The binder, an antibody Fv, covered a patch of loops and adjoining helices on a bacterial DUF433 domain-containing protein, a surface where aromatic rings lay among charges of both signs. All structures and binding effects described here were computed, and none was measured in a laboratory.

Target: MDRIAVDSQIHFGKPCIAGTRITVHSVLQLLTEGLSFEEIIRDYYPDIQVEDIRACLRYAMALVTAEDIHLASA

Starting design: VH: QVQLKQSGPGLVQPSQSLSITCTVSGFPLRASEIHWVRQSPGKGLEWLGVIDSDGDTLYNTPFTSRLSINKDNSKSQVFFKMNSLQSNDTAIYYCARNLNGYEPSLGYWGQGTLVTVSA VL: DILLTQSPVILSVSPGERVSFSCRASQSISNKLHWYQQRTNGSPRLLIKYASTLVDGIPSRFSGSGSGTDFTLSINSVESEDIADYYCQQSYQDPLTFGAGTKLELK

Predicted complex (target, then binder):
């Protein structure tokens, strides 16, 4: 989970960009609303980098892969 | 310019409810956290809770049964409600935003709302 | 909850003196300690984030140091506008907690 942290004592245990309280969900929601990486950084999160947004996407991809395995066993 | 503007002062009868609206400008509420802190002579600065960018809330344990924080991103408003007030709830209530909208240091504060609970 | 103990309760100094404010945490909080100034009738004002990082717009006479449990805010040459209460706040874990404050006054 490069650049993503999960800590049960911080932000309800939600996955966040490491060192921040920015949730993976918040970033993904902005992307689904049609914002570019540059717009997200410029207008919402000016202190993060493009690689942080990519890390959010990689985290979501990893969950999709893991969920497929677990759903097959249910 | 980042601003947090709170609704005005309140006199509240014992056992009644407190409502404060924090109206924000100069930043996107949907990508921010808003914290609530009160300040009283007896307990100083006391963190009450937070509403995050997703609309999820976390309340300080003594307040979980009587505190409700909600928001409307389209109106840039956060709504603070606390029930069952007693005289020891007399304080100045603040809304505050993290410095960068997400760092856990409170960089921007409302002007405060004095709340007095009559004896 | 993490207890933050500030000392002393009151600091009395002359203009131009160096002054230091102490904040001790009940457990290690890494560098997750922030400092605030509050003038009479004002809202808290963030001075220092993460123990030692000066916030933009704050005069350079303010500085912070420490890590773990012991933290210090310093003003290297006190000015009359620095008369205020000073608070530390930890963000290592929820709930966020504040110290009880140190009052700075002029002799």
């Amino acid at each position: 989970m490069d650049r993503i942290a999960v800590d049960s004592q911080i932000h309800f245990g939600k996955p966040c960009i490491a060192g921040t309280r920015i949730t993976v969900h918040s970033v993904l929601q902005l992307l689904t609303e049609g914002l570019s990486f540059e717009e997200i950084i410029r207008d919402y999160y000016p202190d993060i980098q493009v690689e942080d947004i990519r890390a959010c996407l990689r985290y979501a991809m990893a969950l999709v892969t893991a969920e497929d395995i677990h759903l097959a066993s249910a | 310019q980042v601003q947090l503007k709170q609704s005005g002062p309140g006199l509240v009868q014992p056992s009644q409810s407190l409502s404060i609206t924090c109206t924000v400008s100069g930043f996107p509420l949907r990508a921010s956290e808003i914290h609530w802190v009160r300040q009283s002579p007896g307990k100083g600065l006391e963190w009450l809770g937070v509403i995050d960018s997703d609309g999820d809330t976390l309340y300080n344990t003594p307040f979980t049964s009587r505190l409700s924080i909600n928001k409307d991103n389209s109106k840039s408003q956060v709504f603070f409600k606390m029930n069952s007030l007693q005289s020891n709830d007399t304080a100045i209530y603040y809304c505050a935003r993290n410095l960068n909208g997400y760092e856990p240091s409170l960089g921007y504060w409302g002007q405060g709302t004095l709340v007095t609970v009559s004896a | 909850d993490i207890l933050l103990t500030q000392s002393p309760v009151i600091l009395s100094v002359s203009p131009g003196e160096r002054v230091s404010f102490s904040c001790r945490a009940s457990q290690s909080i890494s560098n997750k300690l922030h400092w605030y100034q509050q003038r009479t009738n004002g809202s808290p004002r963030l001075l220092i984030k993460y123990a030692s990082t000066l916030v933009d717009g704050i005069p350079s006479r303010f500085s912070g140091s420490g890590s773990g449990t012991d933290f210090t805010l310093s003003i290297n040459s006190v000015e009359s506008e620095d008369i205020a209460d000073y608070y530390c706040q930890q963000s290592y874990q929820d709930p966020l907690t504040f110290g009880a404050g140190t009052k700075l006054e002029l002799k």

Binder residues are labelled heavy or light and numbered sequentially along each chain; unlabelled residues belong to the target. Initially, heavy CDR-H1 lay against Y44 and Y45, CDR-H2 faced F12, K14 and H25, and CDR-H3 reached from T20 to D47. Each round was built on, and compared with, the best design so far.

In round 1, the sequence containing heavy P28H+G101H was predicted to bind more tightly, and both swaps were kept. Heavy H28 retained the proline's contact with Y44 and added a hydrogen bond to the D43 backbone. Heavy H101, replacing a glycine with no steady contact, rested against I22 and Y45 and hydrogen-bonded to the backbones of R21 and Y44. Either histidine could have contributed.

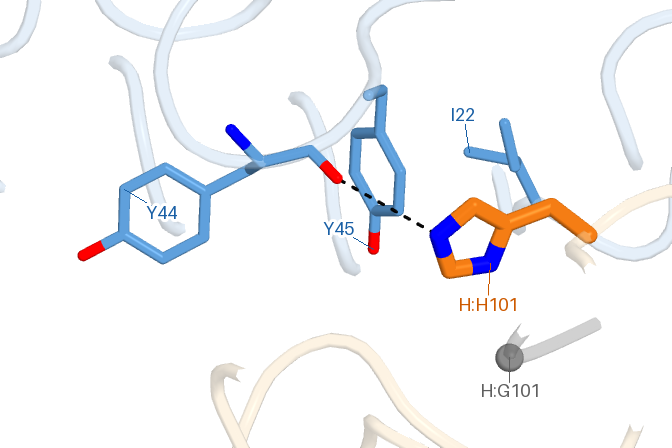
Heavy G101H near I22, Y44 and Y45, with the old binder laid onto the new pose (old residue gray, new side chain orange, target residues blue). Here and below, any dashes link polar atoms that lie close in one sampled model; a bond that most other predictions lack is treated as absent in the text.

In round 2, heavy P104Q was predicted to be beneficial and was carried forward. Both proline and glutamine lay against R21, so the contacts did not explain the gain.

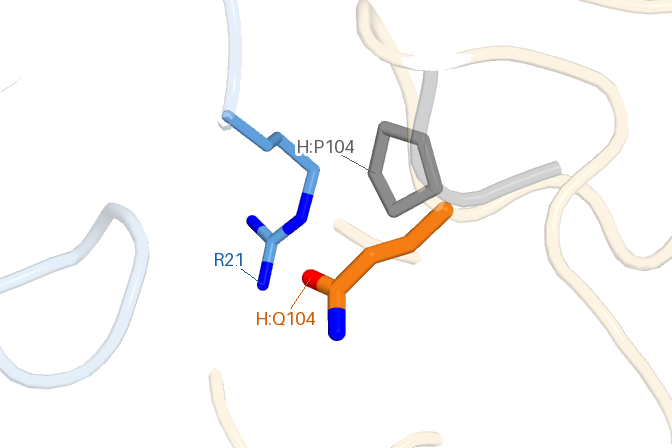
Heavy P104Q beside R21.

Heavy L58Y, in round 3, strengthened modelled binding and was retained. The tyrosine met F12 as the leucine had, while heavy D52 and D56 lost contact with that ring. An aromatic partner plausibly suited the phenylalanine better than an aliphatic one.

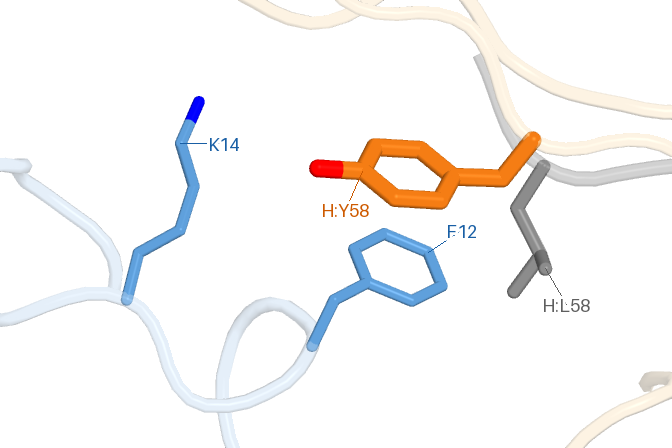
Heavy L58Y with F12 and K14.

In round 4, heavy Y102D made for a much looser predicted binder and was discarded. The tyrosine had touched T20 and D47 and hydrogen-bonded to the latter; aspartate kept only T20. It probably both fell short of D47 and brought an unfavorable negative charge into its vicinity.

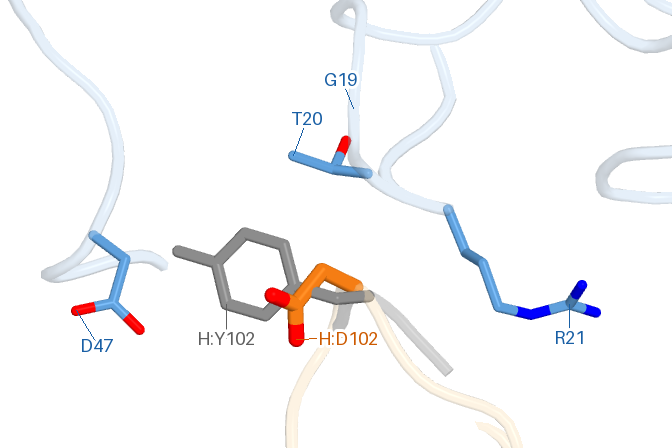
Heavy Y102D with G19, T20, R21 and D47.

Given heavy H28K in round 5, the binder was expected to bind about as well, and histidine stayed. Lysine lay along D43 and Y44 without the hydrogen bond to the D43 backbone, suggesting that this bond was dispensable or offset by the new contact.

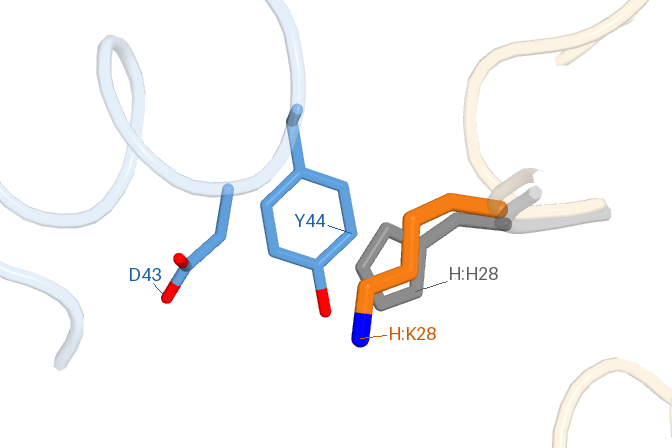
Heavy H28K beside D43 and Y44.

With heavy D56L+E103G in round 6, the binder appeared far weaker in the model, and neither swap was kept. Leucine still touched K14 but could not form the aspartate's salt bridge, and heavy D54 lost its contacts with T23 and S26. Heavy position 103 only grazed R21 before and after. The lost charge pair was a plausible cause, although glycine could also have loosened CDR-H3.

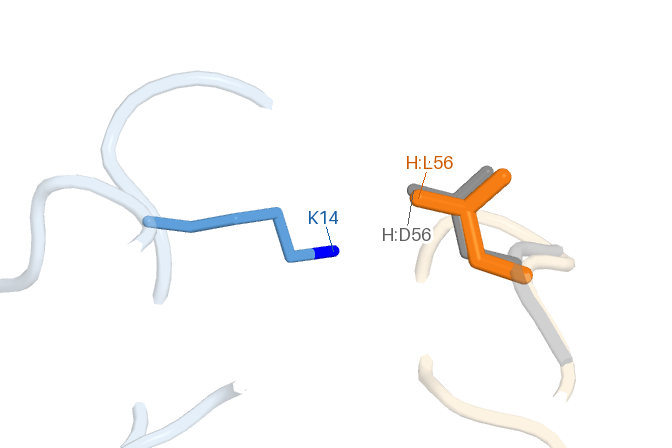
Heavy D56L beside K14.

In round 7, the sequence containing heavy R30L bound with essentially unchanged computed tightness and was not adopted. Leucine kept the contact with the target's L30 but gave up Y44 and the salt bridge to the target's E33. That bridge apparently added little that a nonpolar contact could not replace.

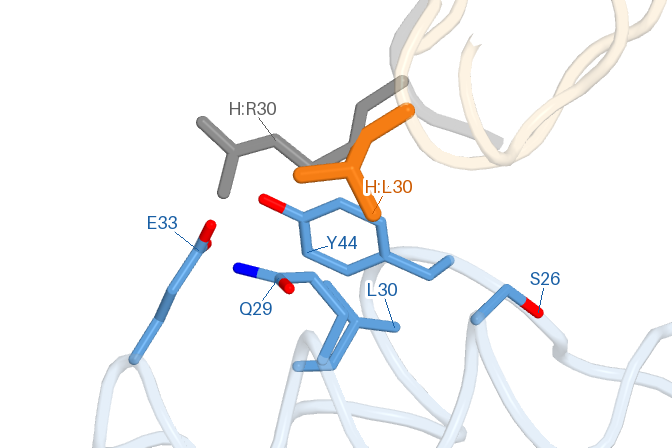
Heavy R30L with target residues S26, Q29, L30, E33 and Y44.

Applied in round 8, heavy R30T+Y58L was predicted to be highly detrimental and was dropped. Threonine traded all the arginine's contacts for a backbone hydrogen bond with S26, leucine replaced the ring against F12, and heavy Y102 lost its hydrogen bond to D47. Reversing round 3 probably cost something, but the threonine's share could not be separated.

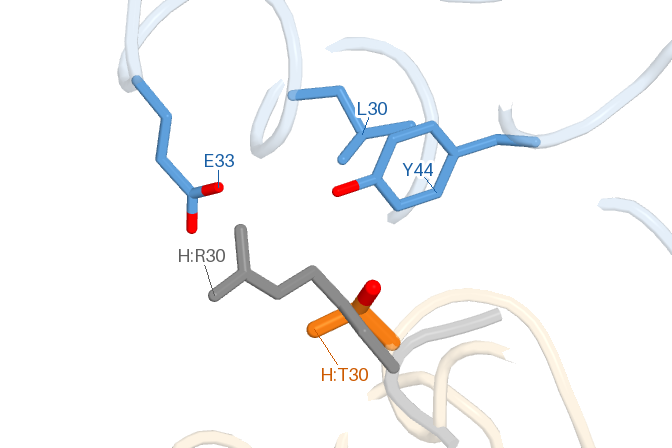
Heavy R30T with target residues L30, E33 and Y44.

In round 9, light P95Y strengthened predicted binding and joined the best design so far. The proline in CDR-L3 had made no steady contact, whereas tyrosine reached F12. Neighboring light D94 also gained hydrogen bonds to the backbones of H11 and F12. The benefit may therefore have come from both a second ring against F12 and a better-seated loop.

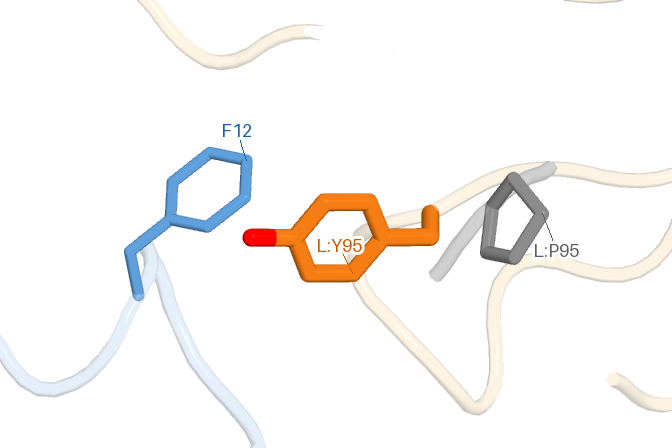
Light P95Y beside F12.

Heavy Y58I, in round 10, yielded a looser binder in the model and was rejected. Isoleucine still touched F12, so, as with leucine, a nonpolar contact alone seemed a poorer match than tyrosine's broad, flat ring.

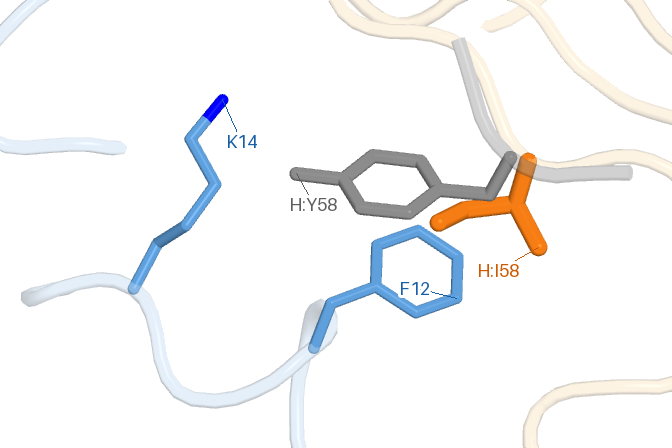
Heavy Y58I with F12 and K14.

Given heavy D52S in round 11, the binder was expected to bind worse, and aspartate remained. Serine stayed against H11 but lost both the hydrogen bond to it and the salt bridge with K14. A short, neutral hydroxyl apparently could not serve both partners as the carboxylate had.

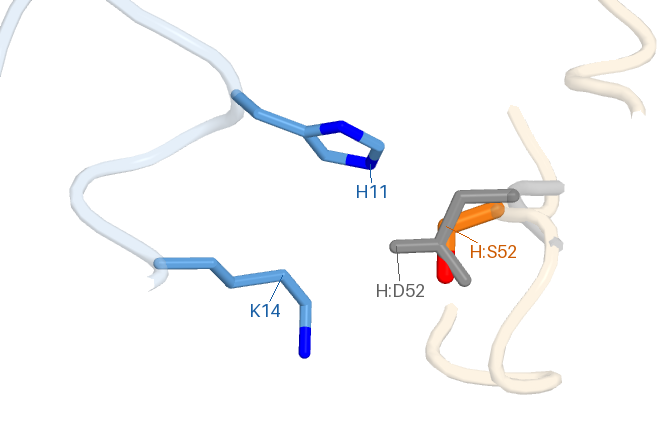
Heavy D52S with H11 and K14.

With heavy Q104E in round 12, modelled binding appeared about as tight, so glutamine stayed. Glutamate kept the contact with R21 and added a salt bridge to it. Heavy E33 and light D94 already paired with this arginine, which may have left little for another acid to gain.

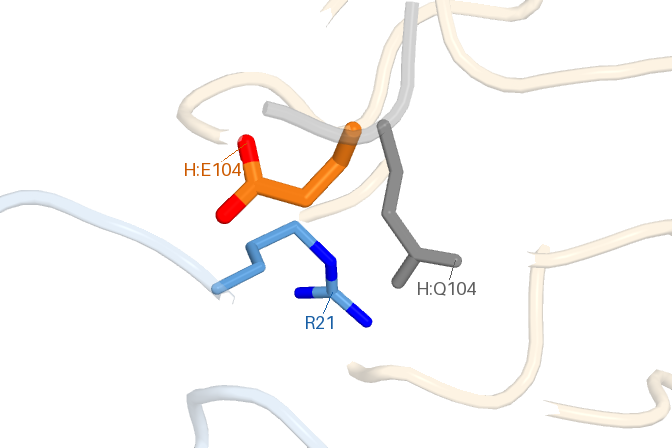
Heavy Q104E beside R21.

In round 13, the sequence containing heavy D54Y was predicted to bind far more loosely and was set aside. Aspartate had formed a salt bridge with K14 and hydrogen bonds to T23, H25 and the S26 backbone. Tyrosine merely leaned on H25. This polar site seemed to need a compact, charged acceptor that a bulky ring could not imitate.

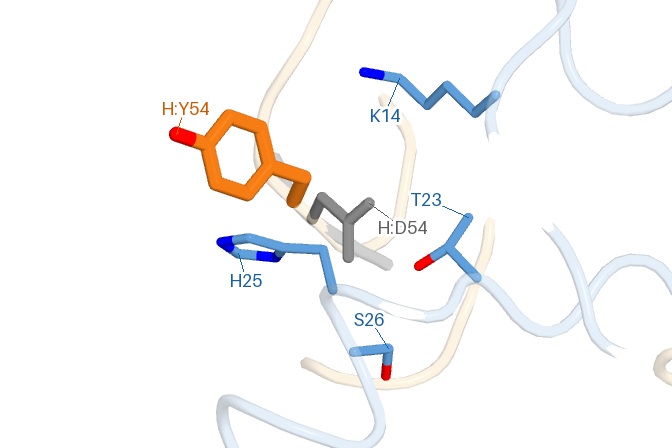
Heavy D54Y with K14, T23, H25 and S26.

Light D94E, in round 14, was predicted to be roughly neutral and was not taken up. Glutamate preserved the salt bridge with R21 and the hydrogen bond to the H11 backbone, lost the bond to the F12 backbone, and gained contact with Q9. The extra length seemed tolerable with the carboxylate intact.

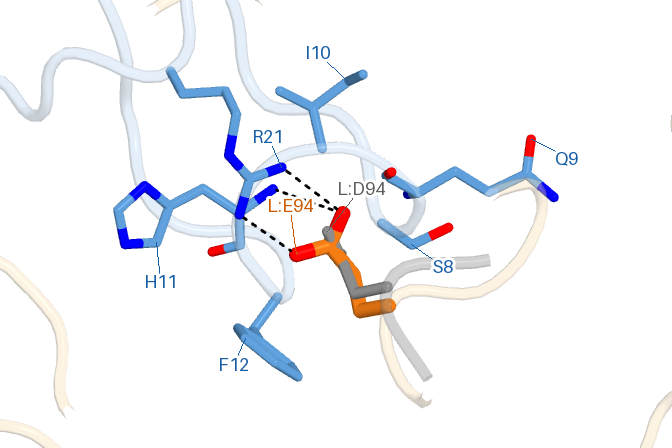
Light D94E with target residues S8 through F12 and R21.

In round 15, heavy Y58L+N98P weakened computed binding, and both swaps were discarded. Leucine again replaced the aromatic partner of F12, while proline lost the asparagine's faint contact with R21. Heavy D54 also lost its bond to the S26 backbone. The result agreed with a preference for tyrosine at heavy 58 but left the proline's effect unresolved.

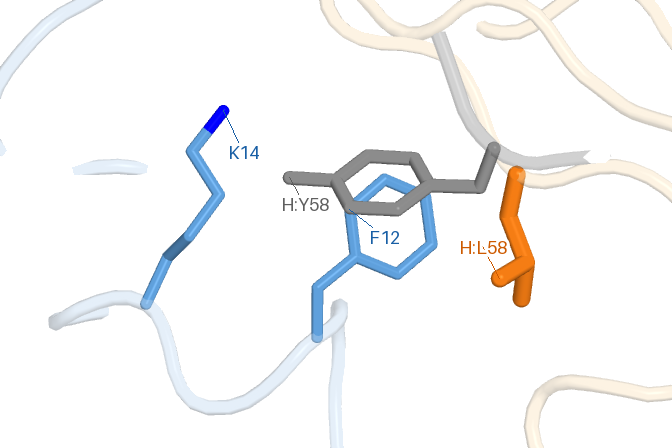
Heavy Y58L with F12 and K14.

Light D94Y, in round 16, produced a much looser predicted binder and was rejected. Tyrosine still touched H11 and F12 and made a backbone hydrogen bond with Q9, but the R21 salt bridge and the bonds to the H11 and F12 backbones disappeared. Since glutamate had been tolerated, losing the carboxylate probably mattered, perhaps along with the added bulk.

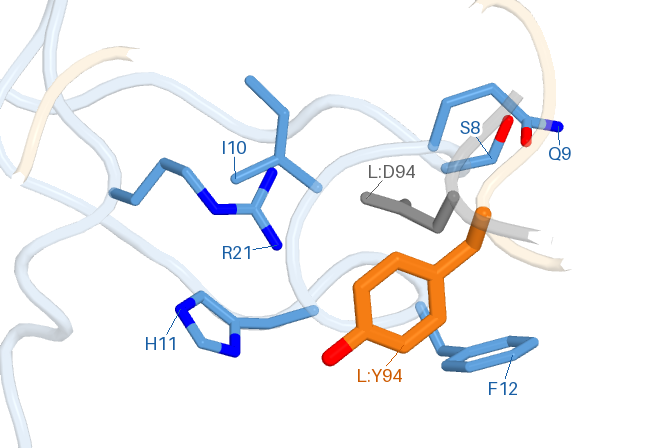
Light D94Y with target residues S8 through F12 and R21.

Given heavy D56N in round 17, the binder was expected to bind worse, and the swap was not kept. Asparagine, similar in size but uncharged, only brushed K14, and heavy D52 and D54 lost their salt bridges to that lysine as well. The three aspartates thus appeared to hold K14 as a group.

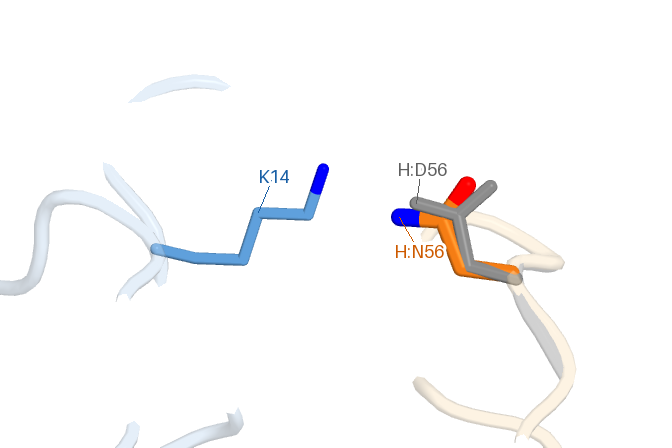
Heavy D56N beside K14.

The best design overall came from round 9 and carried heavy P28H+L58Y+G101H+P104Q and light P95Y. It was predicted to bind far better than the starting design, with a confidently modelled interface.

Final design: VH: QVQLKQSGPGLVQPSQSLSITCTVSGFHLRASEIHWVRQSPGKGLEWLGVIDSDGDTYYNTPFTSRLSINKDNSKSQVFFKMNSLQSNDTAIYYCARNLNHYEQSLGYWGQGTLVTVSA VL: DILLTQSPVILSVSPGERVSFSCRASQSISNKLHWYQQRTNGSPRLLIKYASTLVDGIPSRFSGSGSGTDFTLSINSVESEDIADYYCQQSYQDYLTFGAGTKLELK

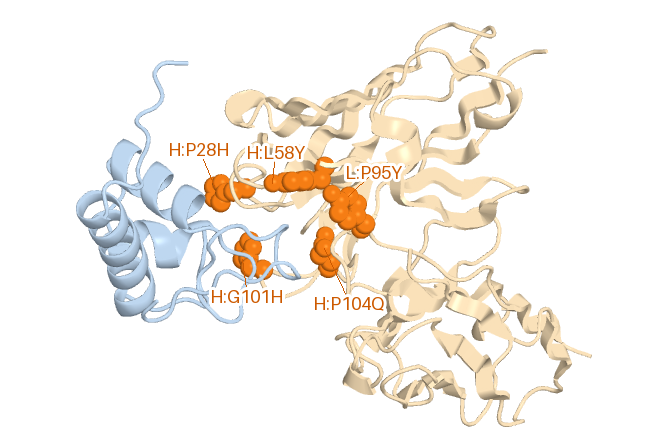
The whole final complex, with the target pale blue, the binder pale orange and side chains that differ from the start as orange spheres.

Overall, the predictions favored compact acids against the target's polar and basic groups: aspartates at heavy 52, 54 and 56 around K14, and aspartate or glutamate at light 94 between R21 and the H11 backbone. They favored tyrosines at heavy 58 and light 95 against F12, and at heavy 102 against T20 and D47. Histidines at heavy 28 and 101, along Y44 and Y45, were favored as a pair, and glutamine was preferred to proline at heavy 104. There was latitude for lysine at heavy 28, leucine at heavy 30 and glutamate at heavy 104. The changes to avoid, by these predictions, were neutralizing any aspartate around K14, putting tyrosine at heavy 54 or light 94, using an aliphatic side chain at heavy 58, and placing aspartate at heavy 102.